# Interface changes in an antibody Fv designed against CwlK

The target is the peptidoglycan L-alanyl-D-glutamate endopeptidase CwlK from Bacillus subtilis.

Target sequence: EWHSQNALQDMPVPSDLHPIVKQNADALKAAAANKGIDVVITEGFRSFKEQDELYKQGRTKKGNIVTYARGGESYHNYGLAIDFALQKKDGSIIWDMEYDGNQNGKSDWLEVVEIAKTLGFEWGGDWKRFKDYPHLEMIPN

Starting Fv, numbered sequentially along each chain: VH: QVQLVQSGAEVKKPGASVKVSCKAFGYNFLKSIIHWVRQAPGQGLEWVGWIFIYYGVYKYAQKFQGRVTMTRDTSISTAYMELSRLRSDDTAVYYCARALTSEGIPEIDVWGQGTMVTVSS VL: DIQMTQSPSSVSASVGDRVTIACRASQDIYTFLNWYQQRPGKAPQLLIYAADNLESGVPSRFSGSGSGTDFTLTINSLQPEDFATYYCQQSDSDTRTFGGGTKLEIK

Here is the predicted structure of the unmutated complex.
């Protein structure tokens, strides 16, 4: 059981995206749109409980393992992370990292990541132990 | 280079408290979970608990509940473990260790040098 | 609590030997098992995470295997620096539990 009440004397546990993260997610979508790339935010804030349920996938529940983080171990749980994907005009979601929808010879996904990094996001695709290609996080210092 | 540097050895009497510090260098301290693990002389490793640095949320092993407090001061990149109502079987080397969440699997990967805490009457 | 049982508690071996250390969990921990090396007088160091993944900088003579309840650390062609104590550790629950350790000694 997670015992967060005594640990949170410094700061309450949030229930939404951090305002700066939300602002930069909107900027990311706008900048990607200027390159002909439609971005959808597929996940933002995720509660400790939702994180624990996601953790069960590929363990006690069917599916692929998609996280190694339990509740409280993911920056989604603190409103400091978002997941993205690409979107077609018909609303369908593109998860293919090779997709070149703007036909400039570059991966649309990687172009979005380049923009995200200029906005101050760190990318889960750069992680060494478990890559999370939709994941972007912004960690204030 | 990434390292965790702990405060020096302590000698305490039964019933006292000890507060061990763990200062982080070479990485973003806010991105870490700090574990505390102890090792009694000649014995194995025993997990005491962990603290998620950004928000100060924590989990303690049941046997230490009520006697241990884990805190941090992010302005000086330092984590603390305080153990109260000490008894002779608390004599051990106390390690801090980090799990860096930005590596995708938040497992312990870097350990401090250890702090010997001796409890004797 | 998840109990972790290591065997053997100690093993004597020579440089160049192959050594296998076992770790058993009291319940299914899937692949959430780590291995640590602790040289005398030093802090532990991570060798293997998630049962079979070598941590960066760890020599390829170390390997891990297993899932569920039974796990193995294998050291091929022992080197002098490998004489140390080895611990397994589960990370499946919201707490952590270490095995009792296996001391690897020079024969």
């Amino acid at each position: 059981e997670w015992h967060s009440q005594n640990a949170l004397q410094d700061m309450p546990v949030p229930s939404d995206l951090h305002p700066i993260v939300k602002q930069n997610a909107d900027a990311l979508k706008a900048a990607a749109a200027n390159k002909g790339i439609d971005v959808v935010i597929t996940e933002g804030f995720r509660s400790f409980k939702e994180q624990d349920e996601l953790y069960k996938q590929g363990r006690t529940k069917k599916g692929n393992i998609v996280t190694y983080a339990r509740g409280g171990e993911s920056y989604h749980n603190y409103g400091l992370a978002i997941d993205f994907a690409l979107q077609k005009k018909d609303g369908s979601i593109i998860w293919d990292m090779e997709y070149d929808g703007n036909q400039n010879g570059k991966s649309d996904w990687l172009e979005v990541v380049e923009i995200a990094k200029t906005l101050g996001f760190e990318w889960g695709g750069d992680w060494k132990r478990f890559k999370d290609y939709p994941h972007l996080e912004m960690i204030p210092n | 280079q990434v390292q965790l540097v702990q405060s020096g050895a302590e000698v305490k009497k039964p019933g006292a408290s000890v507060k061990v510090s763990c200062k982080a260098f070479g990485y973003n301290f806010l991105k870490s979970i700090i574990h505390w693990v102890r090792q009694a002389p000649g014995q194995g490793l025993e997990w005491v608990g962990w603290i998620f640095i950004y928000y100060g949320v924590y989990k303690y092993a049941q046997k230490f509940q009520g006697r241990v407090t884990m805190t941090r001061d992010t302005s000086i990149s330092t984590a603390y473990m305080e153990l109260s109502r000490l008894r002779s079987d608390d004599t051990a080397v106390y390690y801090c260790a980090r799990a860096l969440t930005s590596e995708g699997i938040p497992e312990i990967d870097v350990w401090g040098q250890g702090t010997m805490v001796t409890v004797s009457s | 609590d998840i109990q972790m049982t290591q065997s053997p508690s100690s093993v004597s071996a020579s440089v160049g030997d192959r050594v296998t250390i076992a770790c058993r969990a009291s319940q299914d921990i899937y692949t959430f098992l780590n291995w640590y090396q602790q040289r005398p007088g030093k802090a532990p160091q991570l060798l293997i995470y998630a049962a079979d993944n070598l941590e960066s900088g760890v020599p390829s003579r170390f390997s891990g295997s297993g899932s569920g309840t039974d796990f193995t650390l294998t050291i091929n062609s022992l080197q002098p620096e490998d004489f140390a104590t080895y611990y397994c550790q589960q990370s499946d629950s919201d707490t952590r539990t270490f095995g009792g350790g296996t001391k690897l000694e020079i024969k």

All structures and outcomes here are computed predictions, and none has been tested by experiment.

1. Heavy-chain E107V is predicted to bind better than the starting design, which serves as the first reference. In this third heavy-chain loop, the glutamate only grazes target R129, whereas valine rests against it. Nonpolar contact with the long arginine side chain may be worth more than a poorly placed opposite charge. The mutant becomes the reference.

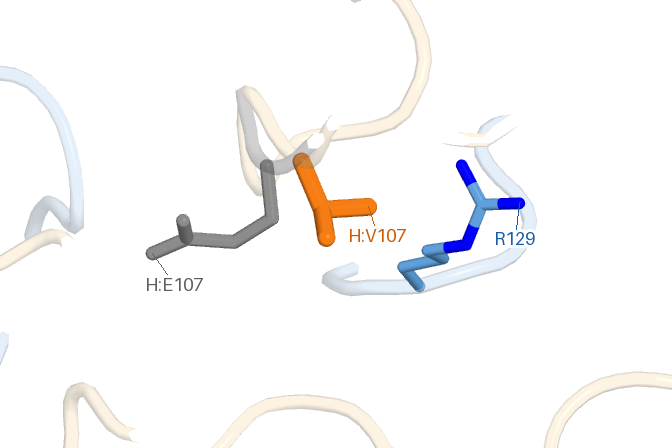
Heavy-chain E107V beside target R129, with the old side chain gray, the new one orange and the target blue. Each close-up shows one of several predicted models, with close polar atoms joined by dashes; the text follows the consensus of the predictions, so the two can differ.

2. With heavy-chain S102N and I105Q, the design is expected to be a weaker binder, so the reference stands. Asparagine keeps the backbone hydrogen bond to target W127 and adds packing there. Glutamine bonds to the backbone of target Y68 and still touches Y68 and F130, but loses the isoleucine's contact with R129. That loss may matter, although the two changes cannot be separated.

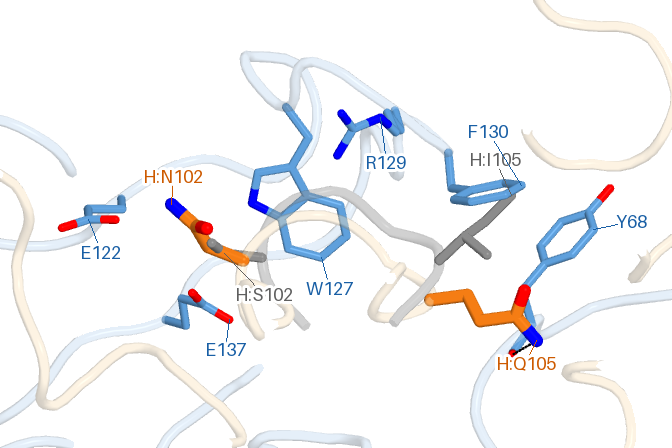
Heavy-chain S102N and I105Q among target Y68, W127, R129 and F130.

3. Heavy-chain S102K is predicted to bind far worse and is dropped. The serine's backbone bonds to target W127, but the mutant cannot be placed reliably on the target. A long, charged side chain may not fit here, though no contacts are available to confirm this.

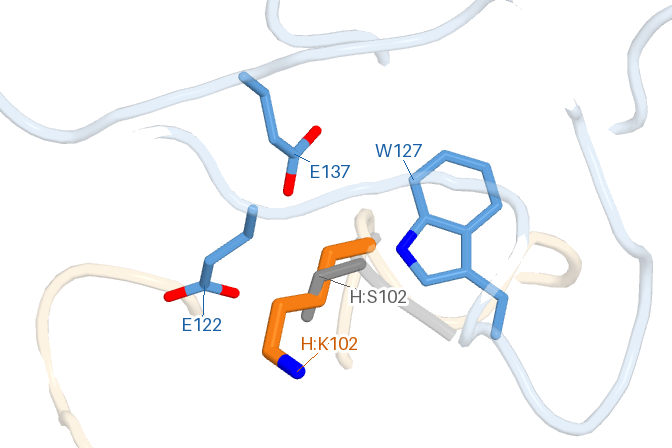
Heavy-chain S102K with target E122, W127 and E137.

4. Combining heavy-chain Y54F and D109Y with light-chain Y30E gives what is expected to be a far weaker binder, and none is kept. In the reference, heavy-chain Y54 bonds to the backbone of target P140, heavy-chain D109 forms a salt bridge with target R129, and light-chain Y30 lies against target R59. The changes remove a hydroxyl, a charge and a ring, respectively, but without a dependable structure the cause remains open.

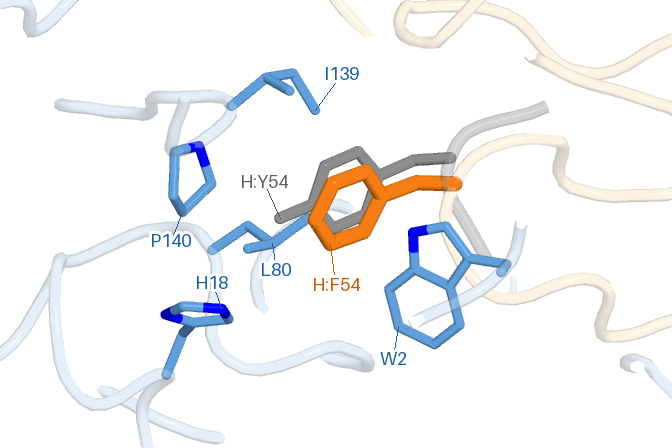
Heavy-chain Y54F near target L80, I139 and P140.

5. The mutant carrying heavy-chain T101S and E103Y is predicted, with some doubt, to bind worse, leaving the reference in place. Serine lacks the threonine's methyl group and largely loses contact with target E73. Tyrosine retains the backbone bonds to target R129 and F130 and adds packing on R129, while heavy-chain D109 stops packing there. Either change could be responsible.

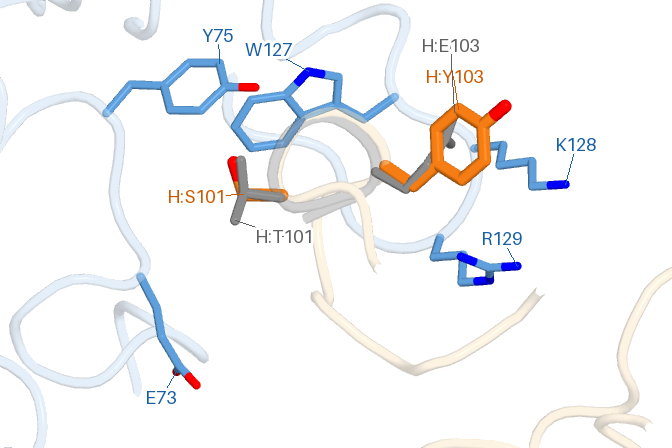
Heavy-chain T101S and E103Y with target E73, K128 and R129.

6. Heavy-chain Y55T and I105D with light-chain Y49D probably make a weaker binder in the prediction, and are set aside. Threonine exchanges target P14 for M11 while staying against Y78. Heavy-chain D105 keeps target Y68 but loses R129 and F130, and light-chain D49 replaces packing on target R129 with a salt bridge. The Fv also shifts, and the new charge pair apparently fails to offset the lost packing.

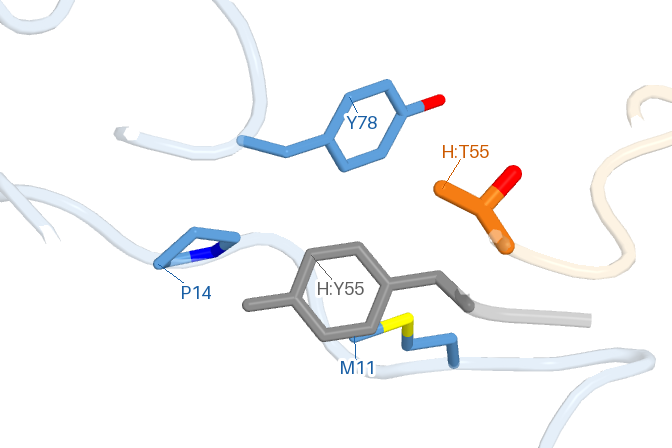
Heavy-chain Y55T beside target M11, P14 and Y78.

7. On its own, heavy-chain I105T is predicted to bind worse, so isoleucine stays. Isoleucine spans target Y68, R129 and F130, while the smaller, more polar threonine reaches only R129, and the Fv moves. Together with the glutamine and aspartate mutants, this suggests that the site favors a hydrophobic side chain able to contact all three.

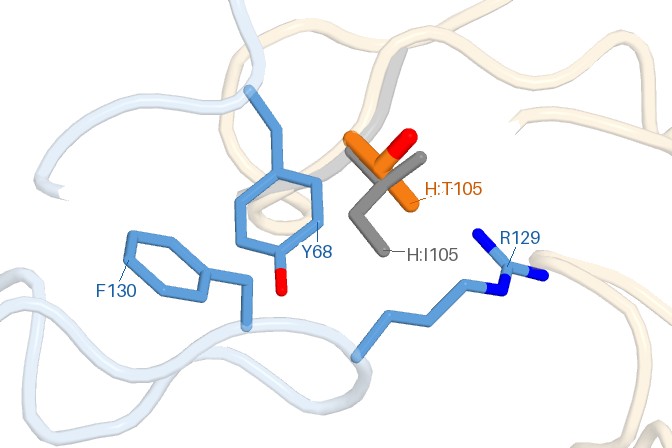
Heavy-chain I105T with target Y68, R129 and F130.

8. A far weaker binder is expected from heavy-chain V57I with light-chain Y30K, and the reference is unchanged. The original valine sits against target Y78 and the tyrosine against target R59. Isoleucine might crowd its site, or lysine might repel the arginine, but the modelled complex is too uncertain to show either.

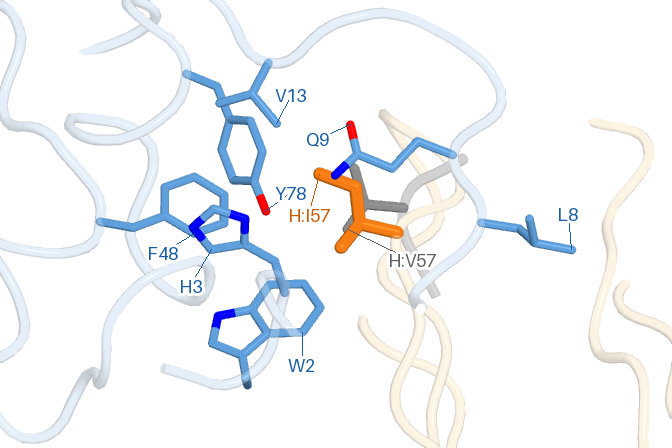
Heavy-chain V57I among target L8, V13, F48 and Y78.

9. Heavy-chain E103D with light-chain F32D is predicted to bind better and becomes the reference. Heavy-chain D103 loses a backbone bond to target F130 but gains a salt bridge with R129. Light-chain D32 trades the ring's packing on target Y55, R59 and Y68 for a hydrogen bond to Y55 and a salt bridge with R59. Both carboxylates meet arginines, so either may contribute.

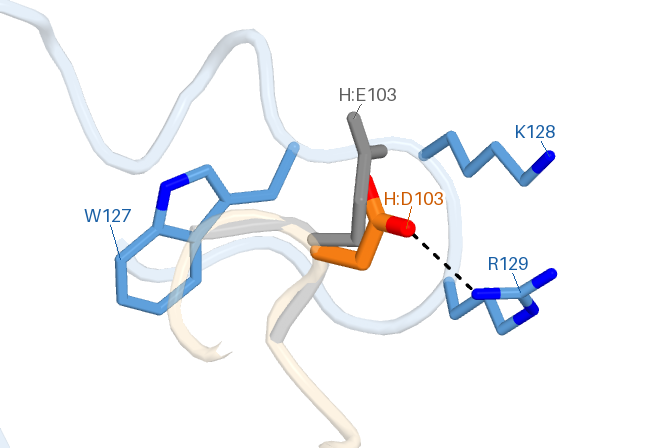
Heavy-chain E103D next to target W127, K128 and R129.

10. After heavy-chain G104V, the design is predicted to bind far worse, and glycine is retained. Glycine has little contact with the target, whereas valine adds a backbone bond to target Y68 and packs against F130. These gains do not explain the outcome. The loop may need glycine's conformational freedom, and elsewhere heavy-chain I33 loses contact with target E73.

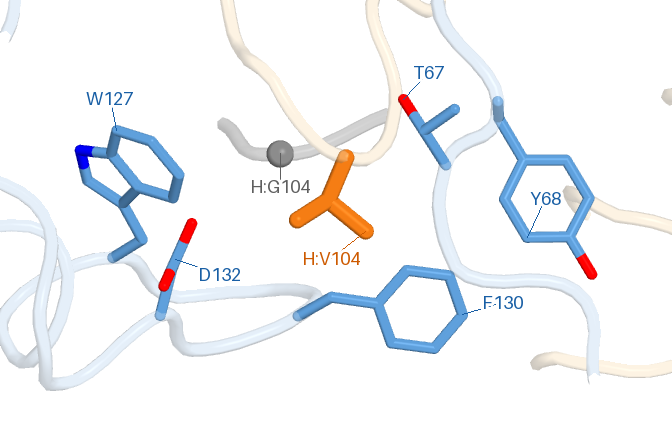
Heavy-chain G104V with target Y68, W127 and F130.

11. Heavy-chain Y55F, Y58K and T101V together leave predicted binding about the same and are not adopted. Phenylalanine leaves target P14 but gains M11, Y75 and L80. Lysine swaps packing on target Q5 for a salt bridge with D10, and valine settles against target Y75. The Fv shifts and loses contacts elsewhere, which may cancel these gains.

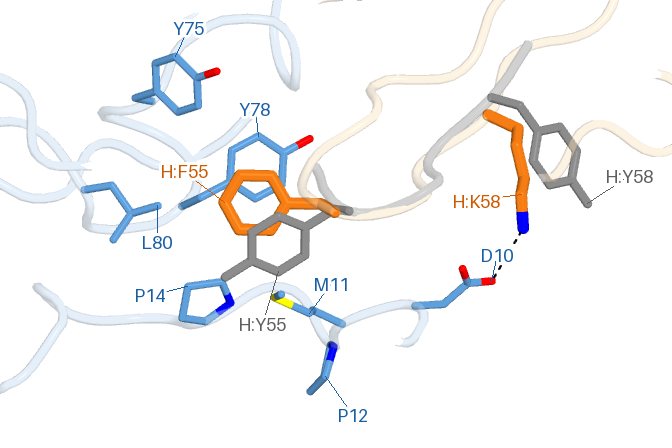
Heavy-chain Y55F and Y58K with target D10, M11, P14 and Y78.

12. Heavy-chain S102I with P106H is expected to be a weaker binder and is discarded. Isoleucine keeps the backbone bond to target W127 and adds packing on Y75, W127 and E137. Histidine hydrogen-bonds to target E73 but loses the proline's contact with Y68. Extra bulk or the loss of proline's rigidity may disturb the loop.

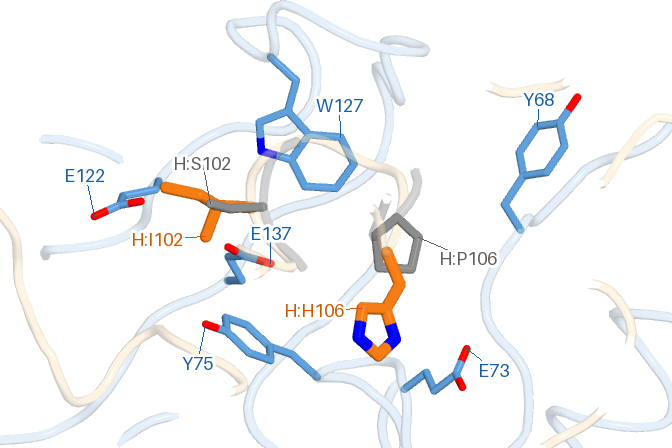
Heavy-chain S102I and P106H among target Y68, E73, Y75 and W127.

13. Heavy-chain Y58K and D103E, joined by light-chain D94G, are predicted to bind better, giving a new reference. Lysine again leaves target Q5 to pair with D10, the restored glutamate gives up the salt bridge with target R129, and glycine, like the aspartate it replaces, only brushes target R70. The lysine's charge pair is a plausible contributor, but the Fv also shifts, and mutant 11 has the same pair without a net gain.

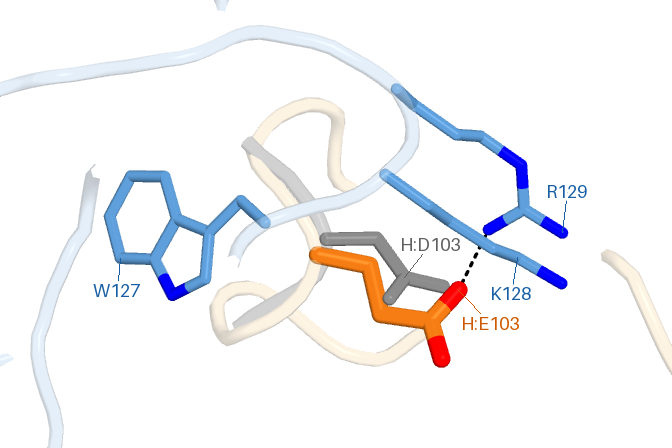
Heavy-chain D103E beside target W127, K128 and R129.

14. With heavy-chain Y27L and light-chain Y30Q and G94E, a weaker binder is expected, so the reference holds. Leucine remains at the fringe of target W2, and glutamine preserves the contact with target R59. The glutamate comes close to target D52, making repulsion between the two acids a possible cause.

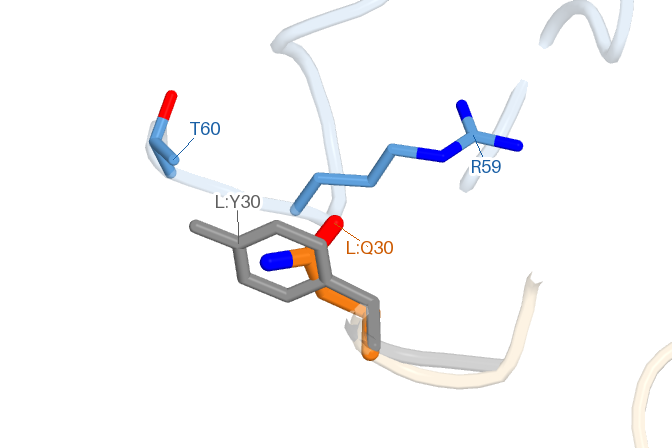
Light-chain Y30Q with target R59 and T60.

15. Heavy-chain Y55V is predicted to bind about as well as the reference, which is kept. Valine retains the backbone bond to target M11 and the packing on M11 and Y78, while losing P12, P14 and a hydrogen bond to the Y78 backbone. The tyrosine's extra reach therefore seems dispensable.

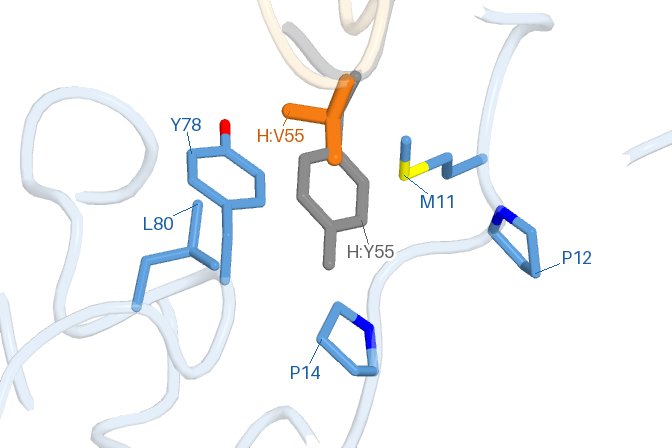
Heavy-chain Y55V near target M11, P12, P14 and Y78.

16. Pairing heavy-chain I33H with light-chain D92Y is expected to give a stronger binder, and both are carried forward. Histidine keeps the contact with target E73 and adds a hydrogen bond to the backbone of G72. Tyrosine gives up a hydrogen bond to target Y55 and a salt bridge with R70, but lies against Y55 and R59 and keeps the backbone bond to R70. The added hydrogen bond, the aromatic packing or both may account for the gain.

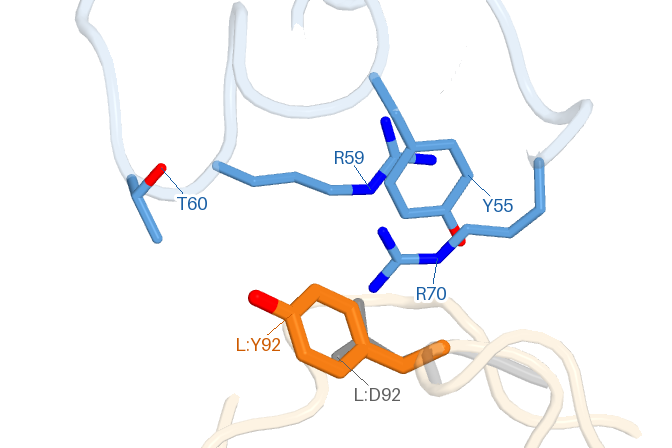
Light-chain D92Y among target Y55, R59, T60 and R70.

Mutant 16 is the best design overall and is predicted to bind far better than the start, with a confidently modelled interface. It carries heavy-chain I33H, Y58K and E107V and light-chain F32D, D92Y and D94G.

Final Fv: VH: QVQLVQSGAEVKKPGASVKVSCKAFGYNFLKSHIHWVRQAPGQGLEWVGWIFIYYGVKKYAQKFQGRVTMTRDTSISTAYMELSRLRSDDTAVYYCARALTSEGIPVIDVWGQGTMVTVSS VL: DIQMTQSPSSVSASVGDRVTIACRASQDIYTDLNWYQQRPGKAPQLLIYAADNLESGVPSRFSGSGSGTDFTLTINSLQPEDFATYYCQQSYSGTRTFGGGTKLEIK

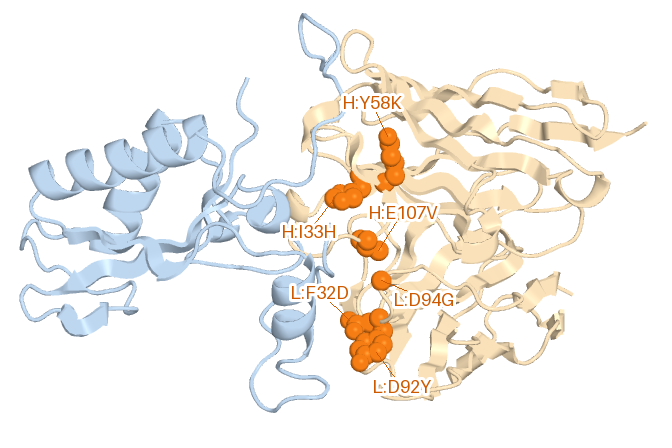
The final complex, with the target pale blue, the Fv pale orange and side chains that differ from the start as orange spheres.

The predictions favor a binder that surrounds target R129 with both packing and negative charge. Heavy-chain I105 and V107 and light-chain Y49 supply the packing, while heavy-chain D109 and light-chain E55 form salt bridges. Single changes support the hydrophobic residues at heavy-chain 105 and 107, along with serine at 102 and glycine at 104.

The target surface around M11, Y78 and L80 takes aromatic and aliphatic side chains at heavy-chain 52, 54, 55 and 57, with some latitude at 55. Evidence from combined changes favors a lysine at heavy-chain 58 for target D10, a histidine at heavy-chain 33 for target G72 and E73, and an acid at light-chain 32 with an aromatic at light-chain 92 for target Y55 and R59. The predictions disfavor bulk at heavy-chain 102 and 104, polar residues at heavy-chain 105 and, less certainly, a glutamate at light-chain 94 near target D52.